Interviewer: The target is a HIRAN domain-containing protein from Microbacteriaceae, possibly just one domain of it: MWPFKRRRAASSVPVGAVDLRGLESTRVRVKGTAHYVAQELRESMGGPVYVLRREPGNPHDGWALAVWWGEQRVGYVSAAKAAALSPLLDRVGDTFVVSGMGAYTNSTRLWVDLPKVPALRAFVGSRSVGGSSTF

The starting binder is a nanobody: EVQLVESGGGVVQPGGSLRLSCAASGSIFSLYYVAWYRQAPGKQRELVALITSNGKAYSADSVKGRFTISRVNAKDTVYLQMNSLRPEDTALYYCYMFDPETGFLNSYWGQGTLVTVSS

Co-folded model of the target and the binder:
């Protein structure tokens, strides 16, 4: 039986997700992984691709930006970075694809590549030029 | 197209056992991670068990010691053995298969199989 190659799965961006992997970025540690990642799985979780999901209804932080790997929440972007990025992200979507790095032997840290603010601002501006509502 | 078909759900008394199956079609199943999730009415979906491509198994704390995940790659099938069932295990159980190299970009859900535990 042949692998899934004829089913374009490896190169697809999920419908509705905004792909940020092309932007100049900074690699940061995912916060709170000890709470969200079971100890038995910590060396087996994470990989080169993550999804950021906006949580505007989060009761503790309206700027919250959750980090997902597959169907598993693995943590959050720090509050400071989320406050800087989420207002811009909200202008273009609620679900974002980023690159990163997973756990490996002797490390349980997960990492995501966050766009630098100037790059994200330029990205948002290029997508909303015709739709600006600064009026 | 990859399809996941769950089976083995049903109605059972507390203390009983069920074995759920998740069969994949047309896949490179052996390279994928497979998980069972469950969702009861009015509750958030939760991870129940996960097995890695190399066979490392995990069960959530709420079911640890009672539920065991296993895989048979020759059959493209994952099993969830559910023992000592309790009323709080009543839920729709979903199989979820994903490629760890791309995360959820290459992932698939089954349709779910209902487990009801009641006396």

Where do they meet?

Designer: Across target strands bearing Val49, Val51 and Trp69, and loops bearing Pro14, Glu40, Leu41, Ser44 and Glu71. Numbering runs sequentially along each chain, without an antibody scheme. All structures and binding effects here are predicted, not measured.

Interviewer: Binder Leu50, in CDR2, rests against target Leu41. Does L50N tend to improve or spoil binding?

Designer: It is predicted to spoil it. The mutant has no reliable placement, perhaps because a polar amide is a poor partner for leucine.

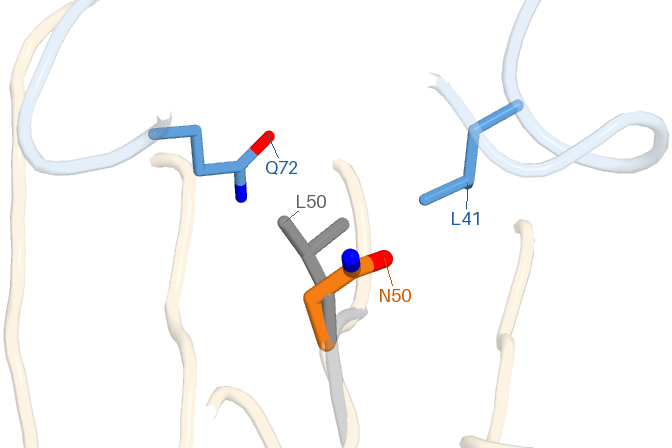
L50N on the earlier pose near target Leu41 and Gln72, with the old side chain gray, the new one orange and target residues blue. In every panel, a dashed line is a polar contact in that particular model; the discussion ignores those that don't recur across predictions.

Interviewer: Binder Tyr108, in CDR3, grazes target Ala9. Is Y108D harmful or helpful?

Designer: Harmful, by prediction, and the pose becomes uncertain. So faint a contact hardly explains that; the ring may support the binder's own loop.

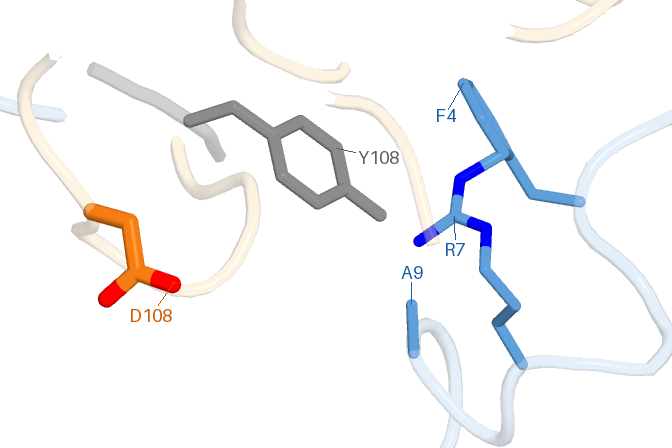
Y108D on the earlier pose, with target Phe4, Arg7 and Ala9.

Interviewer: Binder Ile28, in CDR1, brushes target Phe4. Would you keep I28D or drop it?

Designer: Either way; predicted binding hardly moves. The pose shifts, Asp28 finds no lasting partner, and binder Leu105 picks up target Val13. Position 28 seems peripheral. The starting design remains the reference, our best so far.

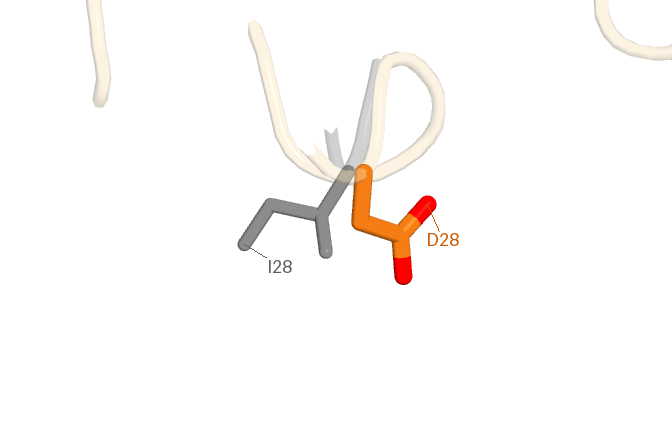
I28D with the old binder laid onto the new pose, and no target residue close enough to draw.

Interviewer: Binder Lys56, in CDR2, hydrogen-bonds to the backbone of target Glu40. Does K56L favour or disfavour binding?

Designer: It favours predicted binding and becomes the reference. In a shifted pose, Leu56 lightly touches target Glu40, Leu41 and Ser44. The lysine's bond is evidently dispensable, though these slight contacts don't explain the gain.

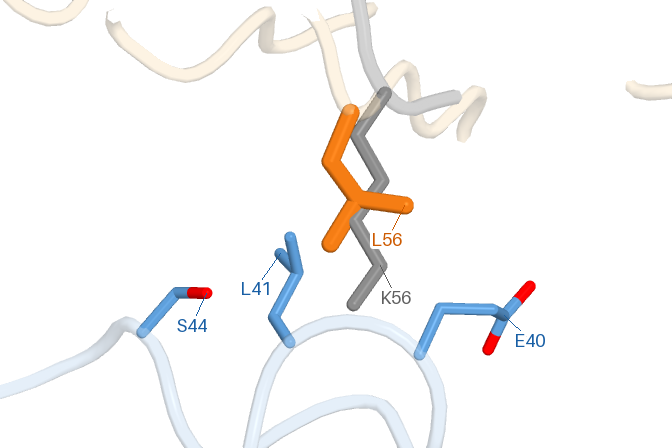
K56L with target Glu40, Leu41 and Ser44.

Interviewer: Binder Tyr33, in CDR1, lies against target Trp69 and hydrogen-bonds to the backbone of target Ser44. Does Y33N improve or spoil things?

Designer: It spoils predicted binding badly, leaving no trustworthy pose. Asparagine is probably too short to reach Ser44 and too small to cover the tryptophan.

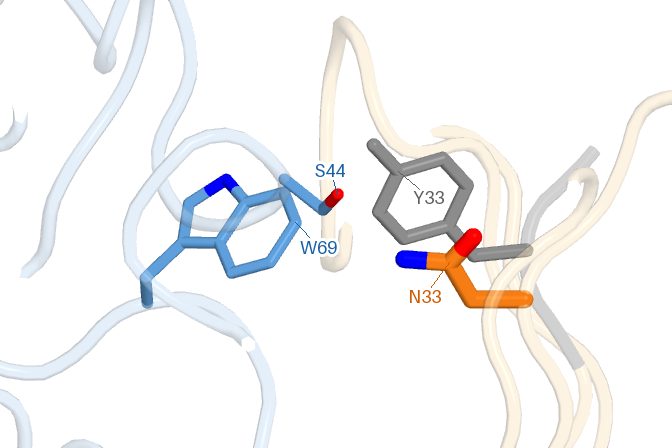
Y33N with target Ser44 and Trp69.

Interviewer: Y33R/G103W replaces that same tyrosine along with CDR3's Gly103, which skims target Val49. Harmful or helpful?

Designer: Very harmful in the prediction, with no dependable placement. Arginine may not replace the ring, or tryptophan may crowd the interface; the pair can't tell us which.

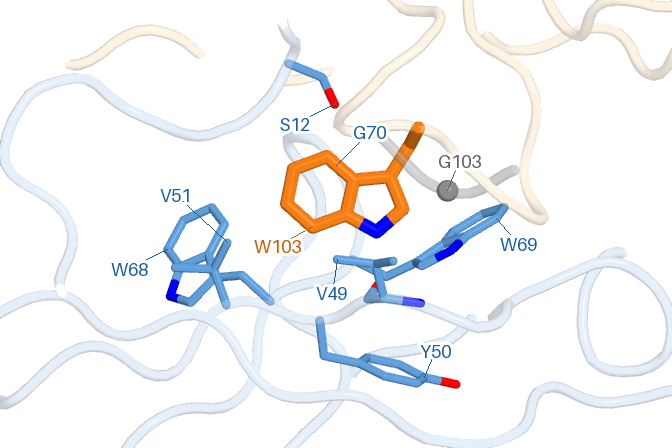
G103W on the earlier pose, with nearby target residues including Val49, Val51 and Trp69.

Interviewer: Now I28D on the Leu56 reference, where binder Ile28 has no regular partner. Keep or drop?

Designer: Either way; expected binding is about level, so the reference stands. The pose moves, Asp28 meets target Lys5, and binder Leu105 meets target Pro14. Even an oppositely charged neighbour brings no clear benefit.

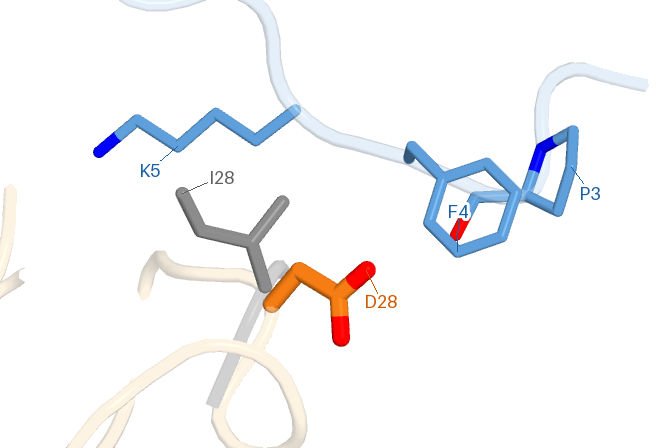
I28D with the old binder laid onto the new pose, beside target Pro3, Phe4 and Lys5.

Interviewer: Binder Leu50 contacts target Leu41, and CDR3's Tyr96 contacts target Glu71. Comment on L50F/Y96F.

Designer: It strongly disfavours predicted binding, and the pose is unresolved. Phe50 may be too bulky, or the hydroxyl at 96 may matter, since it bonds to the Glu71 backbone in the starting design. Neither edit is isolated.

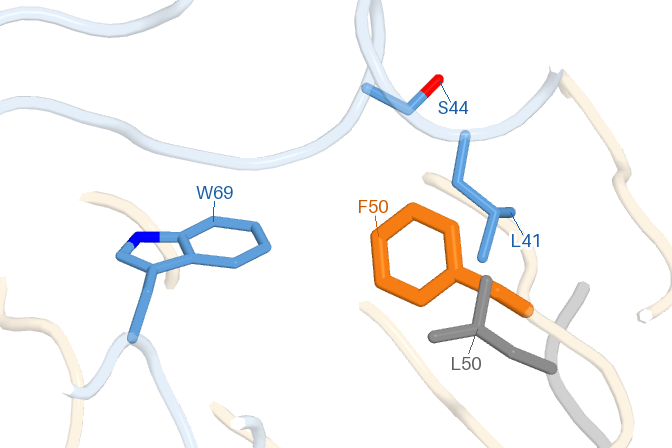
L50F with target Leu41, Ser44 and Trp69.

Interviewer: Binder Tyr58, in CDR2, covers target Ala38, Glu40 and Leu41. Does Y58F tend to improve or spoil binding?

Designer: It tends to spoil it, as modelled. Phe58 keeps Ala38 and Leu41 but loses Glu40. Only the hydroxyl is removed, which suggests a polar group suits that acidic neighbour.

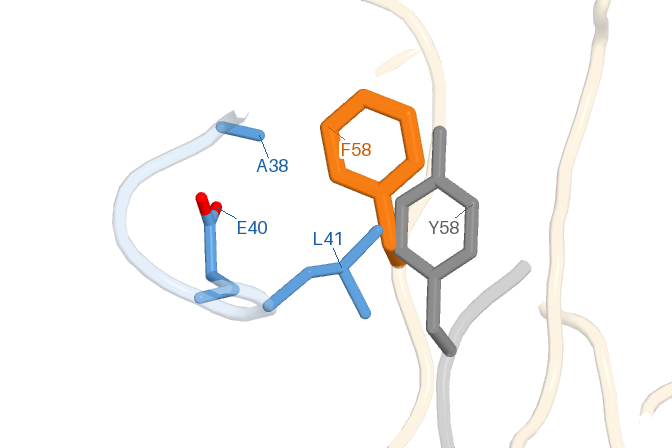
Y58F with target Ala38, Glu40 and Leu41.

Interviewer: Binder Phe104, in CDR3, sits against target Val51 and Gly70. Is F104Q harmful or helpful?

Designer: Helpful, with a large predicted gain, so it becomes the reference. Gln104 retains Val51 and hydrogen-bonds to target Arg53. Binder Tyr96 and Phe98 gain target Gly70, and binder Leu105 gains target Pro14, although binder Tyr37 loses a hydrogen bond to target Gln72. Glutamine probably suits this mixed surface by offering both a carbon stem and a polar tip.

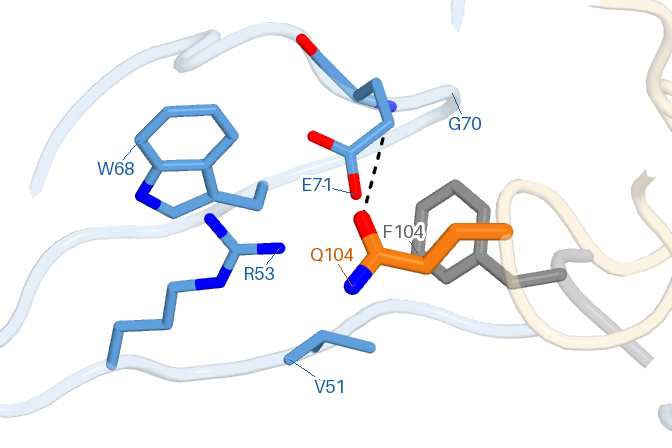
F104Q with the old binder laid onto the new pose, among target Val51, Arg53, Trp68, Gly70 and Glu71.

Interviewer: Binder Gly103 now just reaches target Trp69. Would you keep G103A?

Designer: Keep it; predicted binding improves, and it is the new reference. Ala103 settles against Trp69. Its methyl plausibly fills a small gap, and may also restrain the loop.

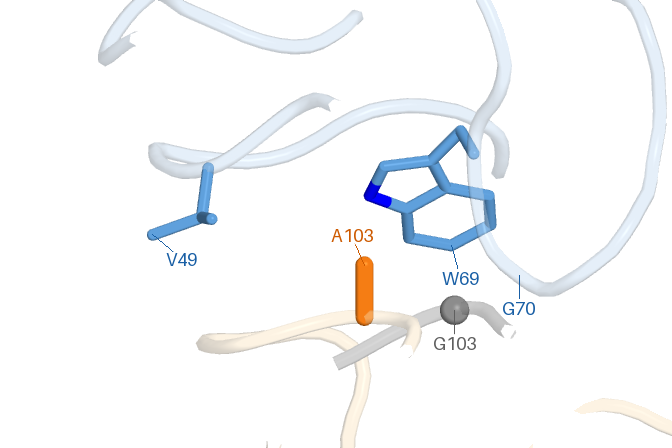
G103A with target Val49, Trp69 and Gly70.

Interviewer: Binder Ile28 has no steady partner, while binder Tyr58 still covers target Ala38, Glu40 and Leu41. Does I28D/Y58T favour or disfavour binding?

Designer: The prediction favours it, and both edits enter the reference. Thr58 keeps those neighbours and adds a hydrogen bond to Glu40, while Asp28 grazes target Arg6. The pose shifts, and binder Leu50 leaves Leu41. The earlier neutral results for I28D make threonine the likelier contributor, but it is never tested alone.

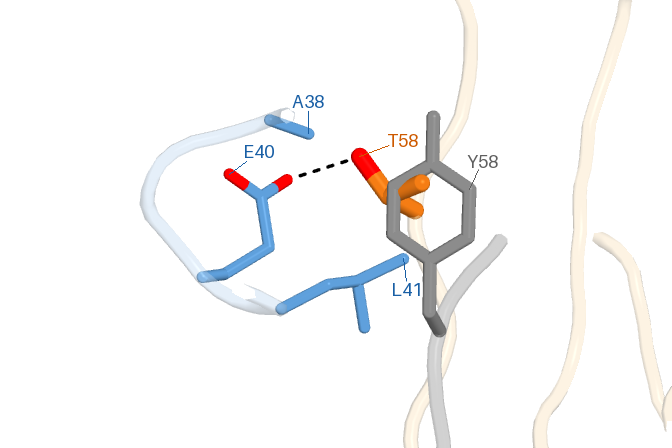
Y58T with target Ala38, Glu40 and Leu41.

Interviewer: Y32F/T58S changes CDR1's Tyr32, which has no consistent target contact, and that Glu40-bonded threonine. Does it improve or spoil binding?

Designer: It seems to do neither in the model, so the reference stays. Phe32 remains unengaged. Ser58 touches target Glu40 and Leu41 but loses Ala38 and the hydrogen bond, while binder Arg45 gains a salt bridge to target Glu71. The bond at 58 may be inessential, or its loss may be offset.

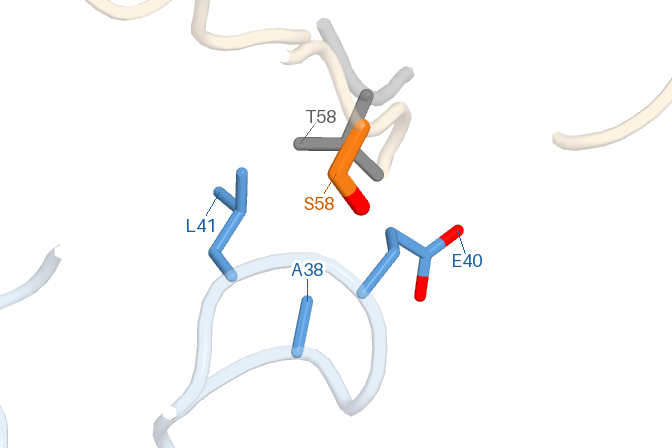
T58S with target Ala38, Glu40 and Leu41.

Interviewer: Binder Leu105, in CDR3, nestles among target Ser12, Val13, Pro14, Val49 and Val97. Is L105M harmful or helpful?

Designer: Predicted harmful. Met105 keeps Ser12, Pro14 and Val97 and adds a backbone-to-backbone hydrogen bond with Ser12, but loses Val13 and Val49. Branched leucine apparently fills this nonpolar patch better.

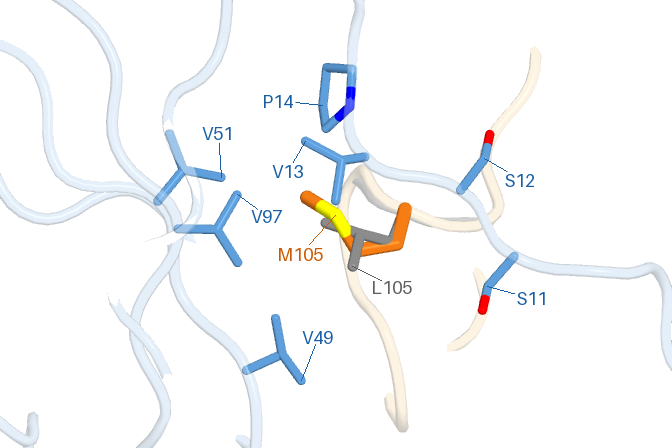
L105M with target Ser12, Val13, Pro14, Val49 and Val97.

Interviewer: In the current reference, binder Gln104 touches target Val51, Trp69, Gly70 and Glu71, and hydrogen-bonds to the Gly70 backbone. Keep or drop Q104T?

Designer: Drop it; predicted binding suffers greatly. Thr104 only brushes Val51, Gly70 and Glu71, and the hydrogen bond goes. A salt bridge from binder Arg45 to Glu71 appears without rescuing it. Polarity alone seems insufficient here without glutamine's reach.

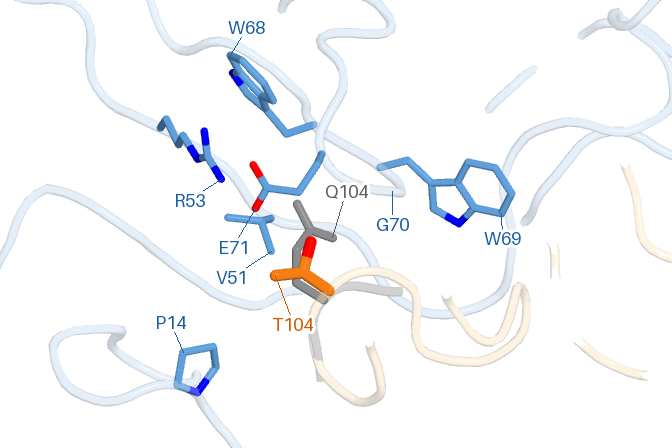
Q104T with surrounding target residues including Val51, Trp69, Gly70 and Glu71.

Interviewer: Binder Tyr33 still bridges target Trp69 and the Ser44 backbone. Comment on whether Y33L favours or disfavours binding.

Designer: It disfavours predicted binding. Leu33 retains Trp69 but cannot bond to Ser44. Other contacts rearrange: binder Ala103 leaves Trp69 and binder Gln104 leaves target Glu71, while binder Pro100 and Tyr96 gain hydrogen bonds to those target residues, respectively. Nonpolar bulk seems to do only part of tyrosine's job.

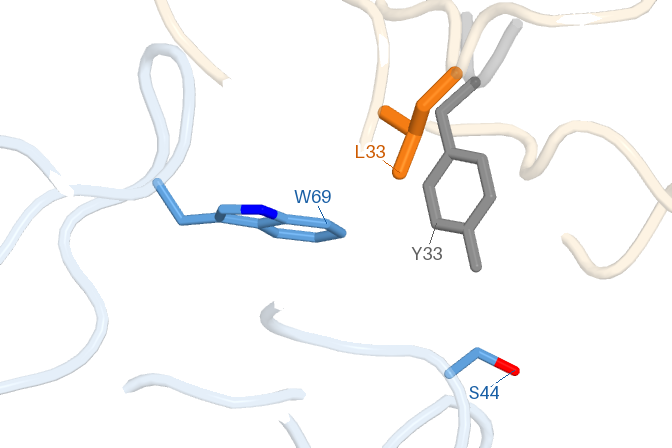
Y33L with target Ser44 and Trp69.

Interviewer: Which design comes out best overall?

Designer: The one carrying I28D/K56L/Y58T/G103A/F104Q, with a confidently modelled interface and far better predicted binding than the start: EVQLVESGGGVVQPGGSLRLSCAASGSDFSLYYVAWYRQAPGKQRELVALITSNGLATSADSVKGRFTISRVNAKDTVYLQMNSLRPEDTALYYCYMFDPETAQLNSYWGQGTLVTVSS

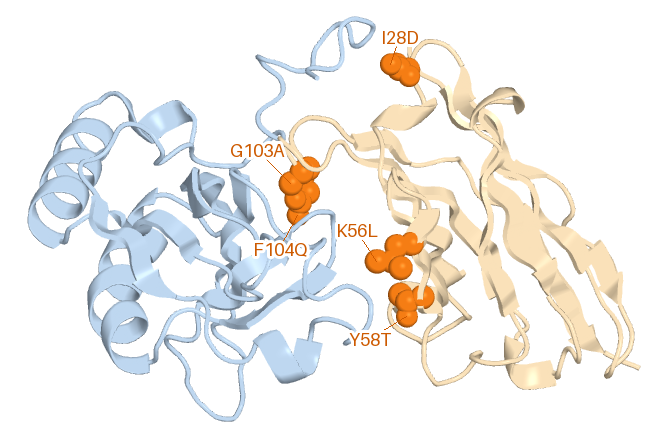
The final complex, with the target pale blue, the binder pale orange and side chains that differ from the start as orange spheres.

Interviewer: What does this target want from a binder?

Designer: The predictions favour close cover of target Trp69 and the adjoining Gly70 and Glu71. On the binder, that means tyrosine at 33, supplying a ring and a hydroxyl, a small alanine at 103, and a long polar glutamine at 104. Binder Tyr37, Tyr96, Phe98, Pro100 and Trp109 also line this area, though none is tested singly.

On one flank, branched Leu105 suits the target's valines and Pro14. On the other, target Glu40 and Leu41 are best matched by a small hydroxyl-bearing residue at binder position 58, with leucine preferred to lysine at 56 and binder Lys64 forming a salt bridge to Glu40.

The predictions argue against replacing binder Tyr33, shortening Gln104, or using methionine at 105, phenylalanine at 58, asparagine at 50 or aspartate at 108. Those last two positions show that a residue with little target contact may still be worth keeping.